Client: My target is immunity protein 22 of a Streptomyces polymorphic toxin system: MTGIEFLASFLRTGRLHGIGIGSTLAEVDRAFRHRFVDVVDEAGKSLRRDYGFVEFYFNPGDEWVMSGCSVELHRLASGPDMAEGWARTMGVEFPRYVAWEAVREELARVPGAPELTVADQGGFLEYRAAAAHVSVIVVDDEEEERGYHAGHGDVWSVSLWAPVQAVSSGSG

My starting design is a 67-residue minibinder: MVKIDFEAENQTVTFTVPNGAEIELEIEKTGEDRLNVKIYYDGHPKPDERDVTEEQLLKLLELRFGV

Where do they meet?

Consultant: The structures and binding changes alike are computed for each variant, not measured. The binder's helix lies across target R35, V37, V39 and D50. Its strands and loops reach target H74, R75, S78 and P80 and the rings of F124, Y148, H149 and W156. The middle of the site mixes charges, with acidic D50 and E55 near basic R48 and R75.

Client: Does I23L disrupt association with the target?

Consultant: Yes, predicted association is weaker. Binder I23, on strand 2, only grazes target S78, yet the leucine variant cannot be placed reliably. That faint contact doesn't explain the loss.

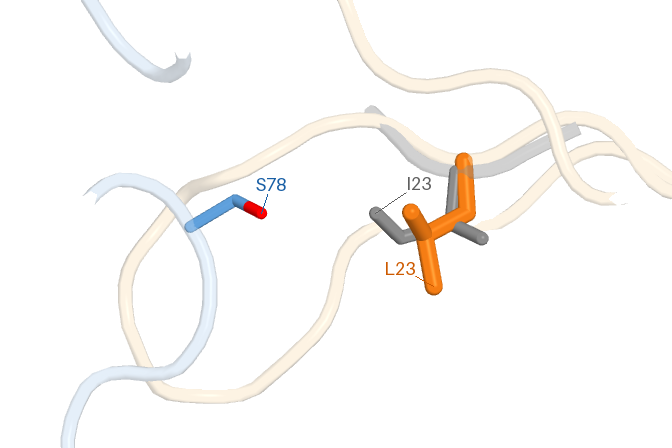
I23L overlaid on the earlier pose near target S78, with the old side chain gray, the new one orange and the target's residues blue. Here and below, any dashes link polar atoms that lie close in one sampled model; some don't hold up in repeat predictions, and the text doesn't count them.

Client: Does D51T reduce the binder's hold?

Consultant: No, the modelled hold is about the same. On strand 4, aspartate and threonine both just brush target V39, so this charge seems to matter little. The starting design remains the running best.

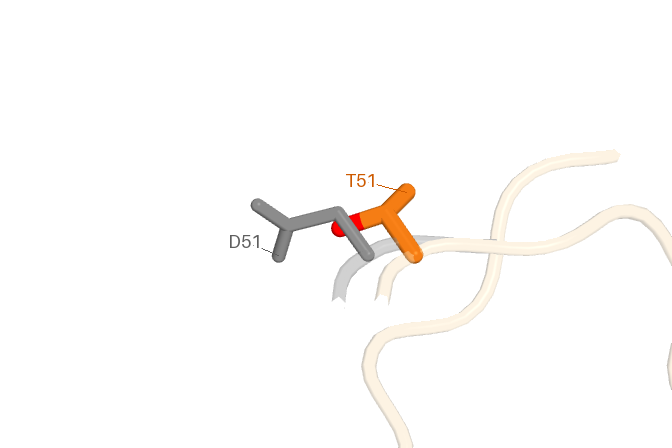
D51T, with no target residue close enough to draw.

Client: If I introduce K46I+E62A, does binding go down?

Consultant: Yes, it is predicted to drop. Binder loop residue K46 rests against target F124 and W156, while E62 on the binder's helix forms a salt bridge with target R35. Alanine cannot keep that bridge, but the variant's placement is uncertain, and either substitution could be responsible.

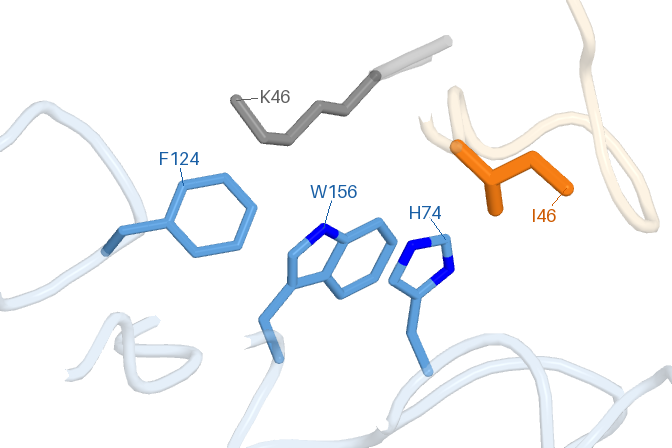
K46I overlaid on the earlier pose, with target H74, F124 and W156.

Client: With Y41F+D51E, would the complex be more or less stable?

Consultant: Less stable, as modelled, with no dependable arrangement. Binder Y41, on strand 3, lies against target H74 and R75, and phenylalanine removes its hydroxyl. Since binder position 51 tolerates threonine, I suspect the hydroxyl, though this step doesn't isolate it.

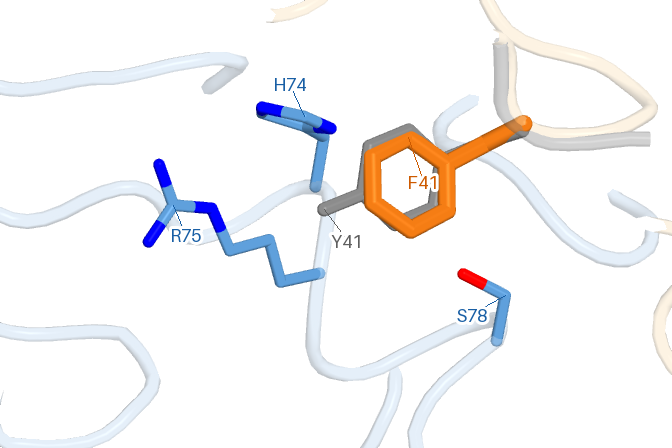
Y41F overlaid on the earlier pose, with target H74, R75 and S78.

Client: Does N19L+A21V improve or worsen binding?

Consultant: It worsens predicted binding and leaves the fit unresolved. Binder loop residue N19 touches target P80 and Y148, with a backbone hydrogen bond to the latter. Binder A21, on strand 2, sits against target S78 and Y148. Leucine removes polarity and valine adds bulk, and either might unsettle this corner.

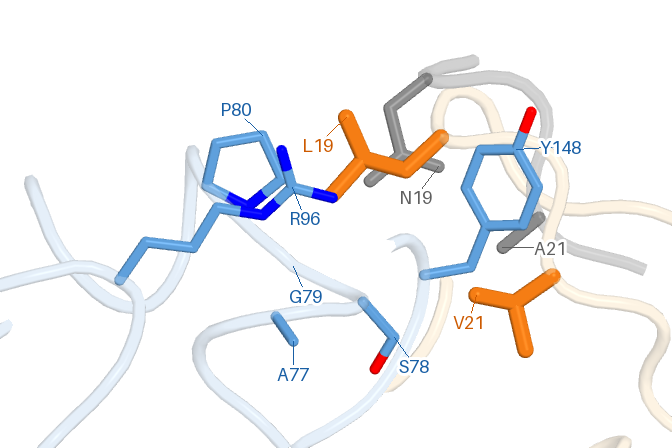
N19L+A21V, with target residues including S78, P80 and Y148.

Client: Does K46L undermine what the running best does well?

Consultant: Yes, expected binding weakens, and no clear placement emerges. Lysine's flexible chain and positive tip can suit aromatic faces like target F124 and W156. Leucine is branched and uncharged, so hydrophobicity alone apparently isn't enough here.

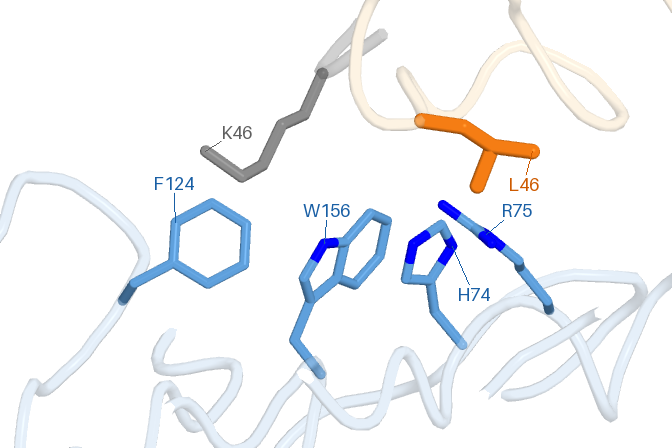
K46L overlaid on the earlier pose, with target H74, R75, F124 and W156.

Client: Does A21Q+L63D disrupt association?

Consultant: Yes, severely in the prediction, with no trustworthy geometry. Binder L63, on the helix, nestles among target R35, F36, V37, D50 and G52. Aspartate would bring a negative charge near target D50, while glutamine might crowd target S78 and Y148. Their effects can't be separated.

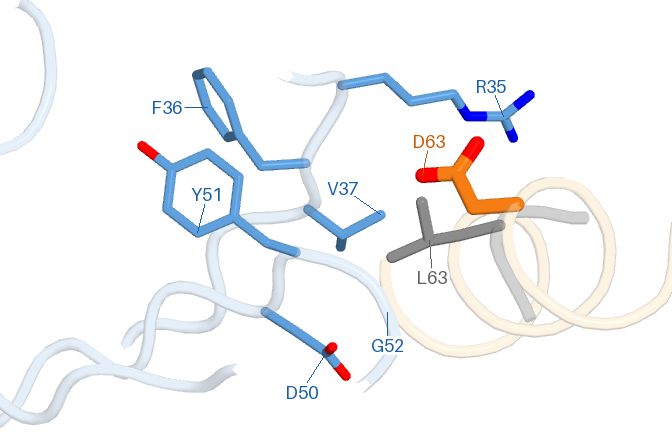
L63D overlaid on the earlier pose, with target residues including R35, V37 and D50.

Client: Does V52K loosen the hold?

Consultant: Yes, the computed hold is greatly reduced, and the binder's position becomes uncertain. Binder V52, on strand 4, only skims target V39, which doesn't explain so large a loss. Lysine may disturb the binder's own packing.

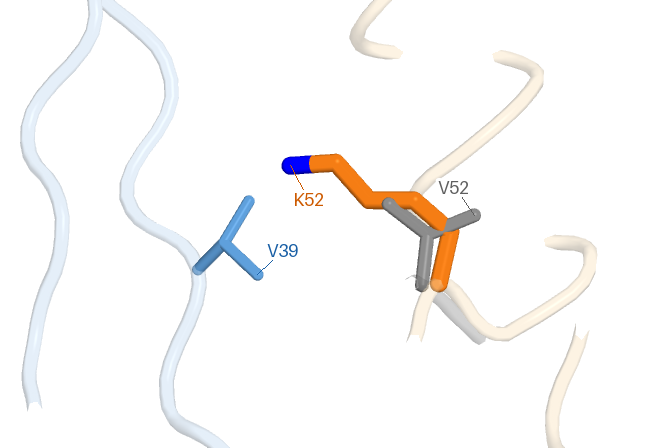
V52K overlaid on the earlier pose, with target V39.

Client: If I introduce L63K, does binding go down?

Consultant: Yes, predicted binding drops sharply. Lysine could in principle pair with target D50, but no convincing complex appears. Leucine's patch also includes target R35 and V37, where a partly buried positive charge is probably costly.

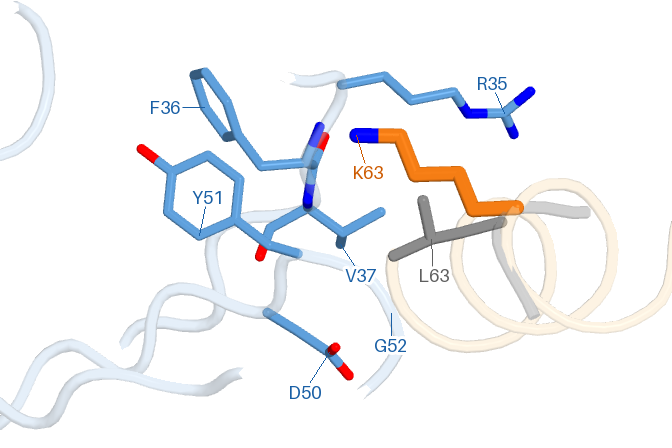
L63K overlaid on the earlier pose, with target residues including R35, V37 and D50.

Client: Would L63H make the complex more or less stable?

Consultant: Less stable in the prediction, with no reliable contacts to inspect. Histidine is flat and polar, and probably replaces leucine's nonpolar packing around target V37 and G52 poorly.

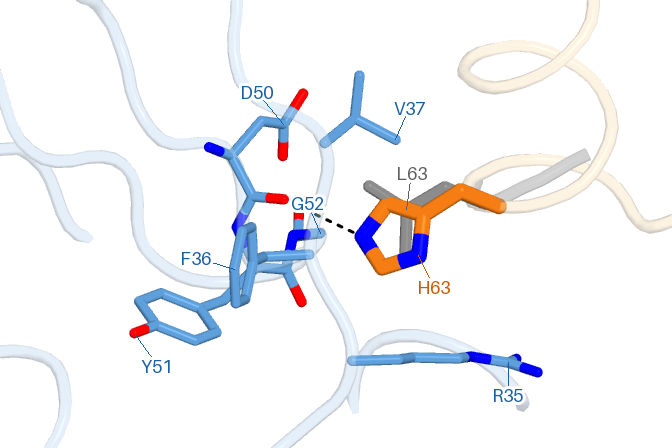
L63H, with target R35, F36, V37, D50, Y51 and G52.

Client: Can you tell me whether L63E improves or worsens binding?

Consultant: It worsens modelled binding, and the docking is unclear. Glutamate might attract target R35 but would also approach target D50. With both charges and histidine losing, I infer that this position prefers a nonpolar side chain.

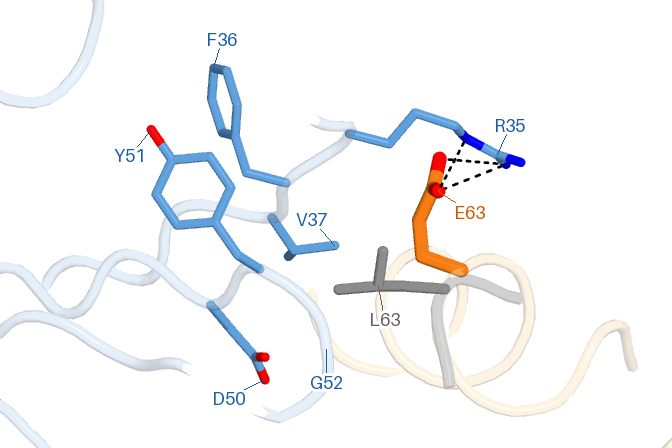
L63E, with target residues including R35, D50 and G52.

Client: Does L60W undermine the running best?

Consultant: Yes, it is expected to bind less well. Binder L60, on the helix, lies against target D50. The tryptophan variant has no settled placement, perhaps because its large ring doesn't fit between the helix and the target's strands.

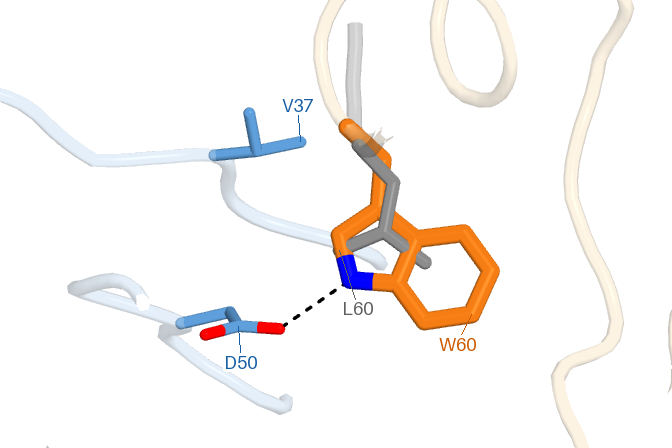
L60W, with target V37 and D50.

Client: Does L60I disrupt association?

Consultant: No, predicted association is promoted. The side chain's contact shifts from target D50 to V37. Isoleucine keeps leucine's size but branches nearer the backbone, plausibly bringing it against a better-matched, nonpolar partner. L60I is carried forward in the running best.

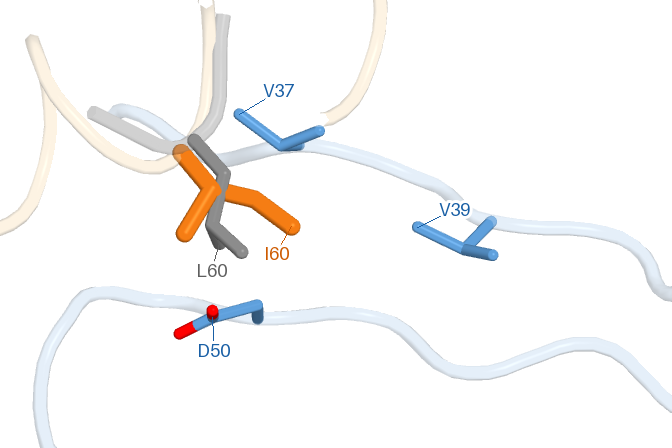
L60I, with target V37, V39 and D50.

Client: Does R64Y reduce that design's hold?

Consultant: No, the modelled hold becomes firmer. Binder R64, on the helix, forms salt bridges with target D50 and E55 but sits against the positive target R75. Tyrosine hydrogen-bonds to all three and lies against target D50, G52 and R75, so it probably keeps the polar partners while relieving repulsion.

Elsewhere, binder Y41 gains a hydrogen bond to target R75, binder L63 loses contact with target F36 and V37, and binder D48 now neighbours target E72 instead of E55. R64Y joins the running best.

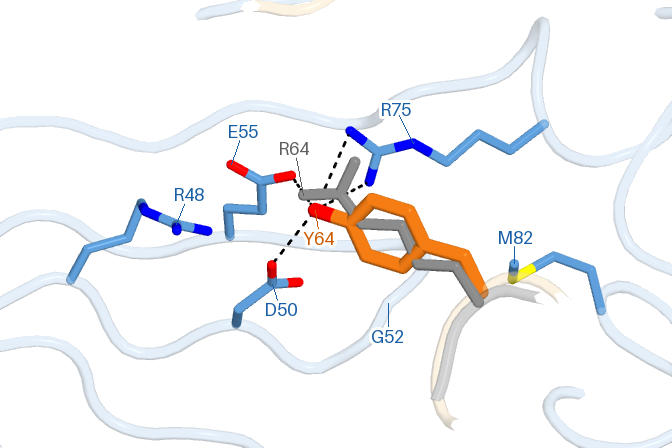
R64Y, with target residues including D50, G52, E55 and R75.

Client: If I add E22K+R50I, does binding go down?

Consultant: No, it is predicted to rise. Binder R50, on strand 4, pairs with target E55 but lies near the positive target R48 and R75. Isoleucine gives up the bridge and scarcely reaches target R48. Binder position 22, on strand 2, has no lasting target contact either way, while binder V17 gains one with target P80. Reduced repulsion is plausible, but neither substitution is tested alone. Both are carried forward.

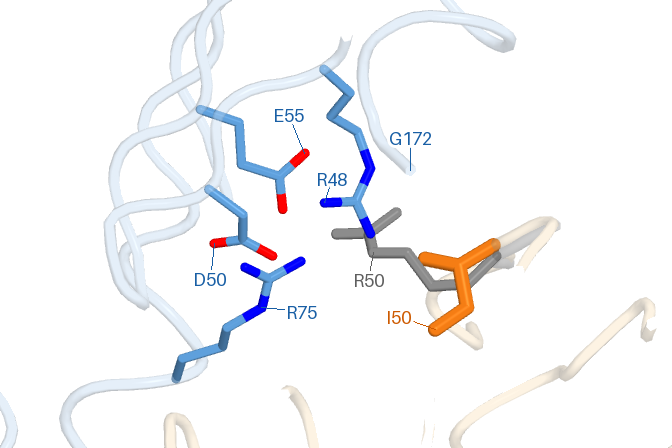
R50I, with target residues including R48, E55 and R75.

Client: With K59Q+Y64L, would the complex be more or less stable?

Consultant: Far less stable, as computed. Binder helix position 59 touches target V37 with either residue. Leucine at 64 still meets target G52 and R75 but loses the hydrogen bonds to D50, E55 and R75. Binder V17 and N19 also leave target P80. The lost bonds are the likelier cause, though K59Q may contribute.

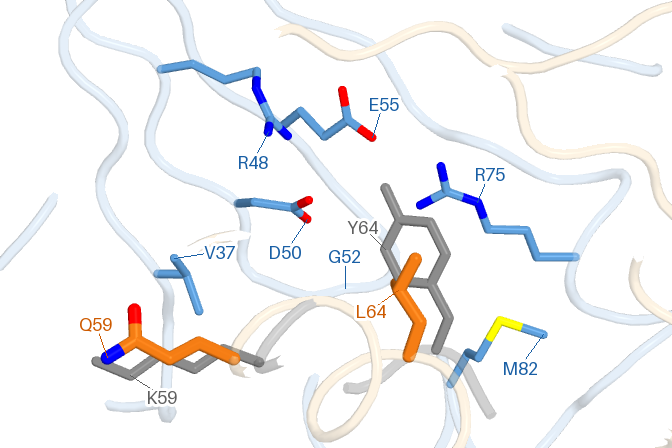
K59Q+Y64L, with target residues including V37, D50, E55 and R75.

Client: Does D48L improve or worsen binding?

Consultant: It greatly worsens predicted binding. Binder D48, on strand 4, hydrogen-bonds to target H74 and forms a salt bridge with target R75, which leucine merely grazes. Binder N19 also loses target P80, and binder K46 loses target W156. Aspartate's polar bonds apparently outweigh any repulsion from target E72.

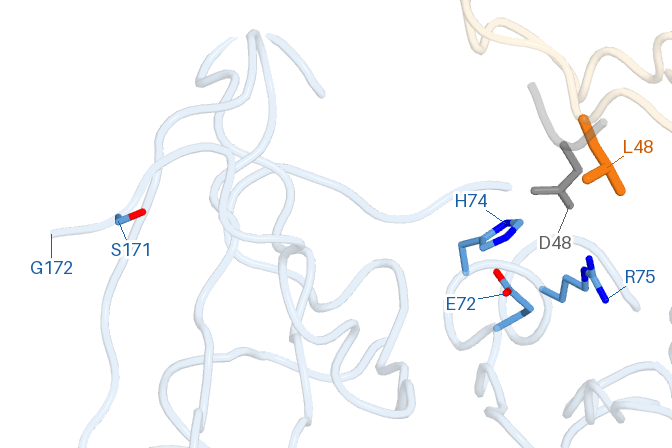
D48L, with target residues including E72, H74 and R75.

Client: Does D42T undermine the running best?

Consultant: Yes, expected binding declines. Both residues at this binder loop position rest on target Y148, although binder V17 loses its contact with target P80. The local contacts don't explain the result; the loop's shape may change.

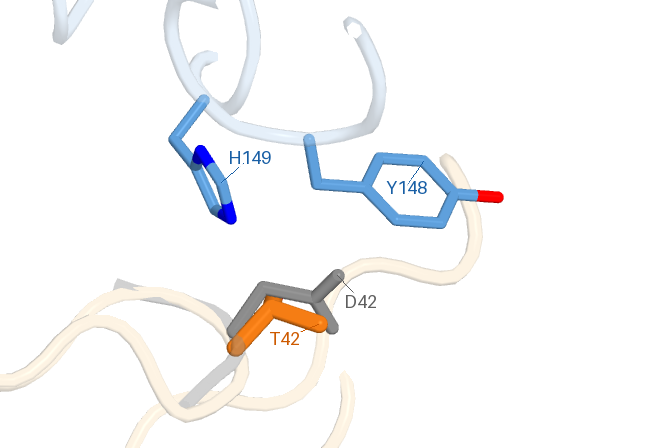
D42T, with target Y148 and H149.

Client: Does Y41T+H44R disrupt association?

Consultant: Yes, modelled association weakens. Binder position 41 gives up target H74 and its hydrogen bond to R75, touching target S78 and Y148 instead. In the binder's loop, arginine at 44 keeps target H149 and W156 and hydrogen-bonds to H74, but loses F124. Binder V17 and A21 lose target P80 and S78, respectively. The new contacts seem not to repay the losses, but neither substitution can be singled out.

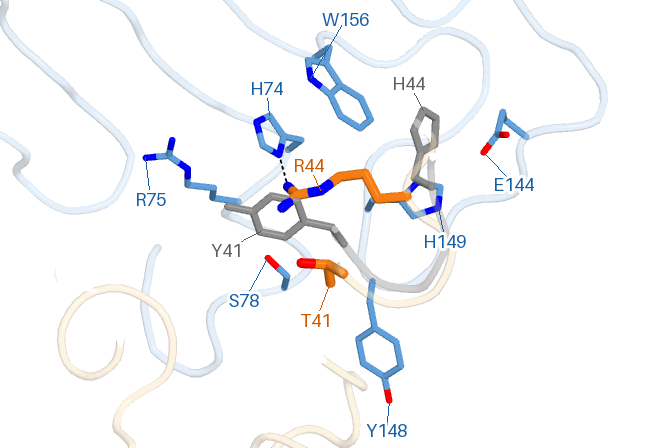
Y41T+H44R, with target residues including H74, R75, Y148 and W156.

Client: Which design is best overall?

Consultant: The one carrying E22K+R50I+L60I+R64Y. Its interface is modelled with confidence, and its predicted binding is far better than the starting design's: MVKIDFEAENQTVTFTVPNGAKIELEIEKTGEDRLNVKIYYDGHPKPDEIDVTEEQLLKILELYFGV

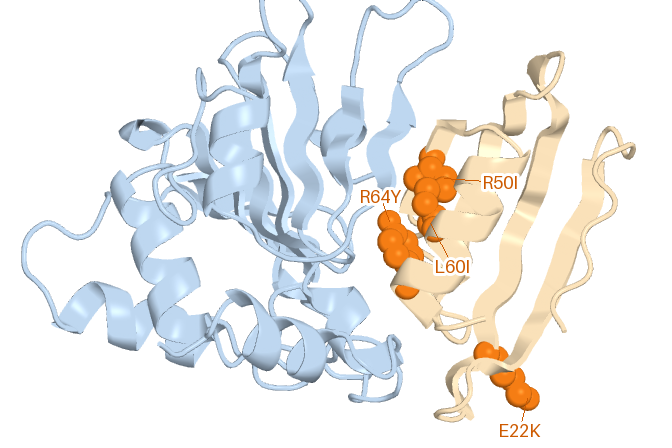
The whole final complex, with the target pale blue, the binder pale orange and the side chains that differ from the start as orange spheres.

Client: What does this target want from a binder?

Consultant: The predictions favor a polar network around target R75. Binder D48 supplies a salt bridge, Y41 adds a hydrogen bond, and a neutral tyrosine at 64 links target R75 with D50 and E55. Beside that network, they favor medium-sized nonpolar side chains on the helix, with binder I60 against target V37 and binder L63 across target R35, V37 and G52.

Toward the target's aromatic residues, they favor keeping binder K46 against target F124 and W156, and binder D42 against target Y148. Binder N19, A21, Y41, H44 and E62 also look worth keeping, as does K22 together with I50, though that evidence comes only from paired substitutions.

On the binder, the predictions argue against charged or polar residues at 63, tryptophan at 60, leucine at 46 or 48, and threonine at 42. Even lightly touching positions need care, as I23L and V52K show. They also suggest avoiding arginine that reaches target D50 or E55 while sitting beside target R48 or R75, because a salt bridge there may not repay the nearby repulsion.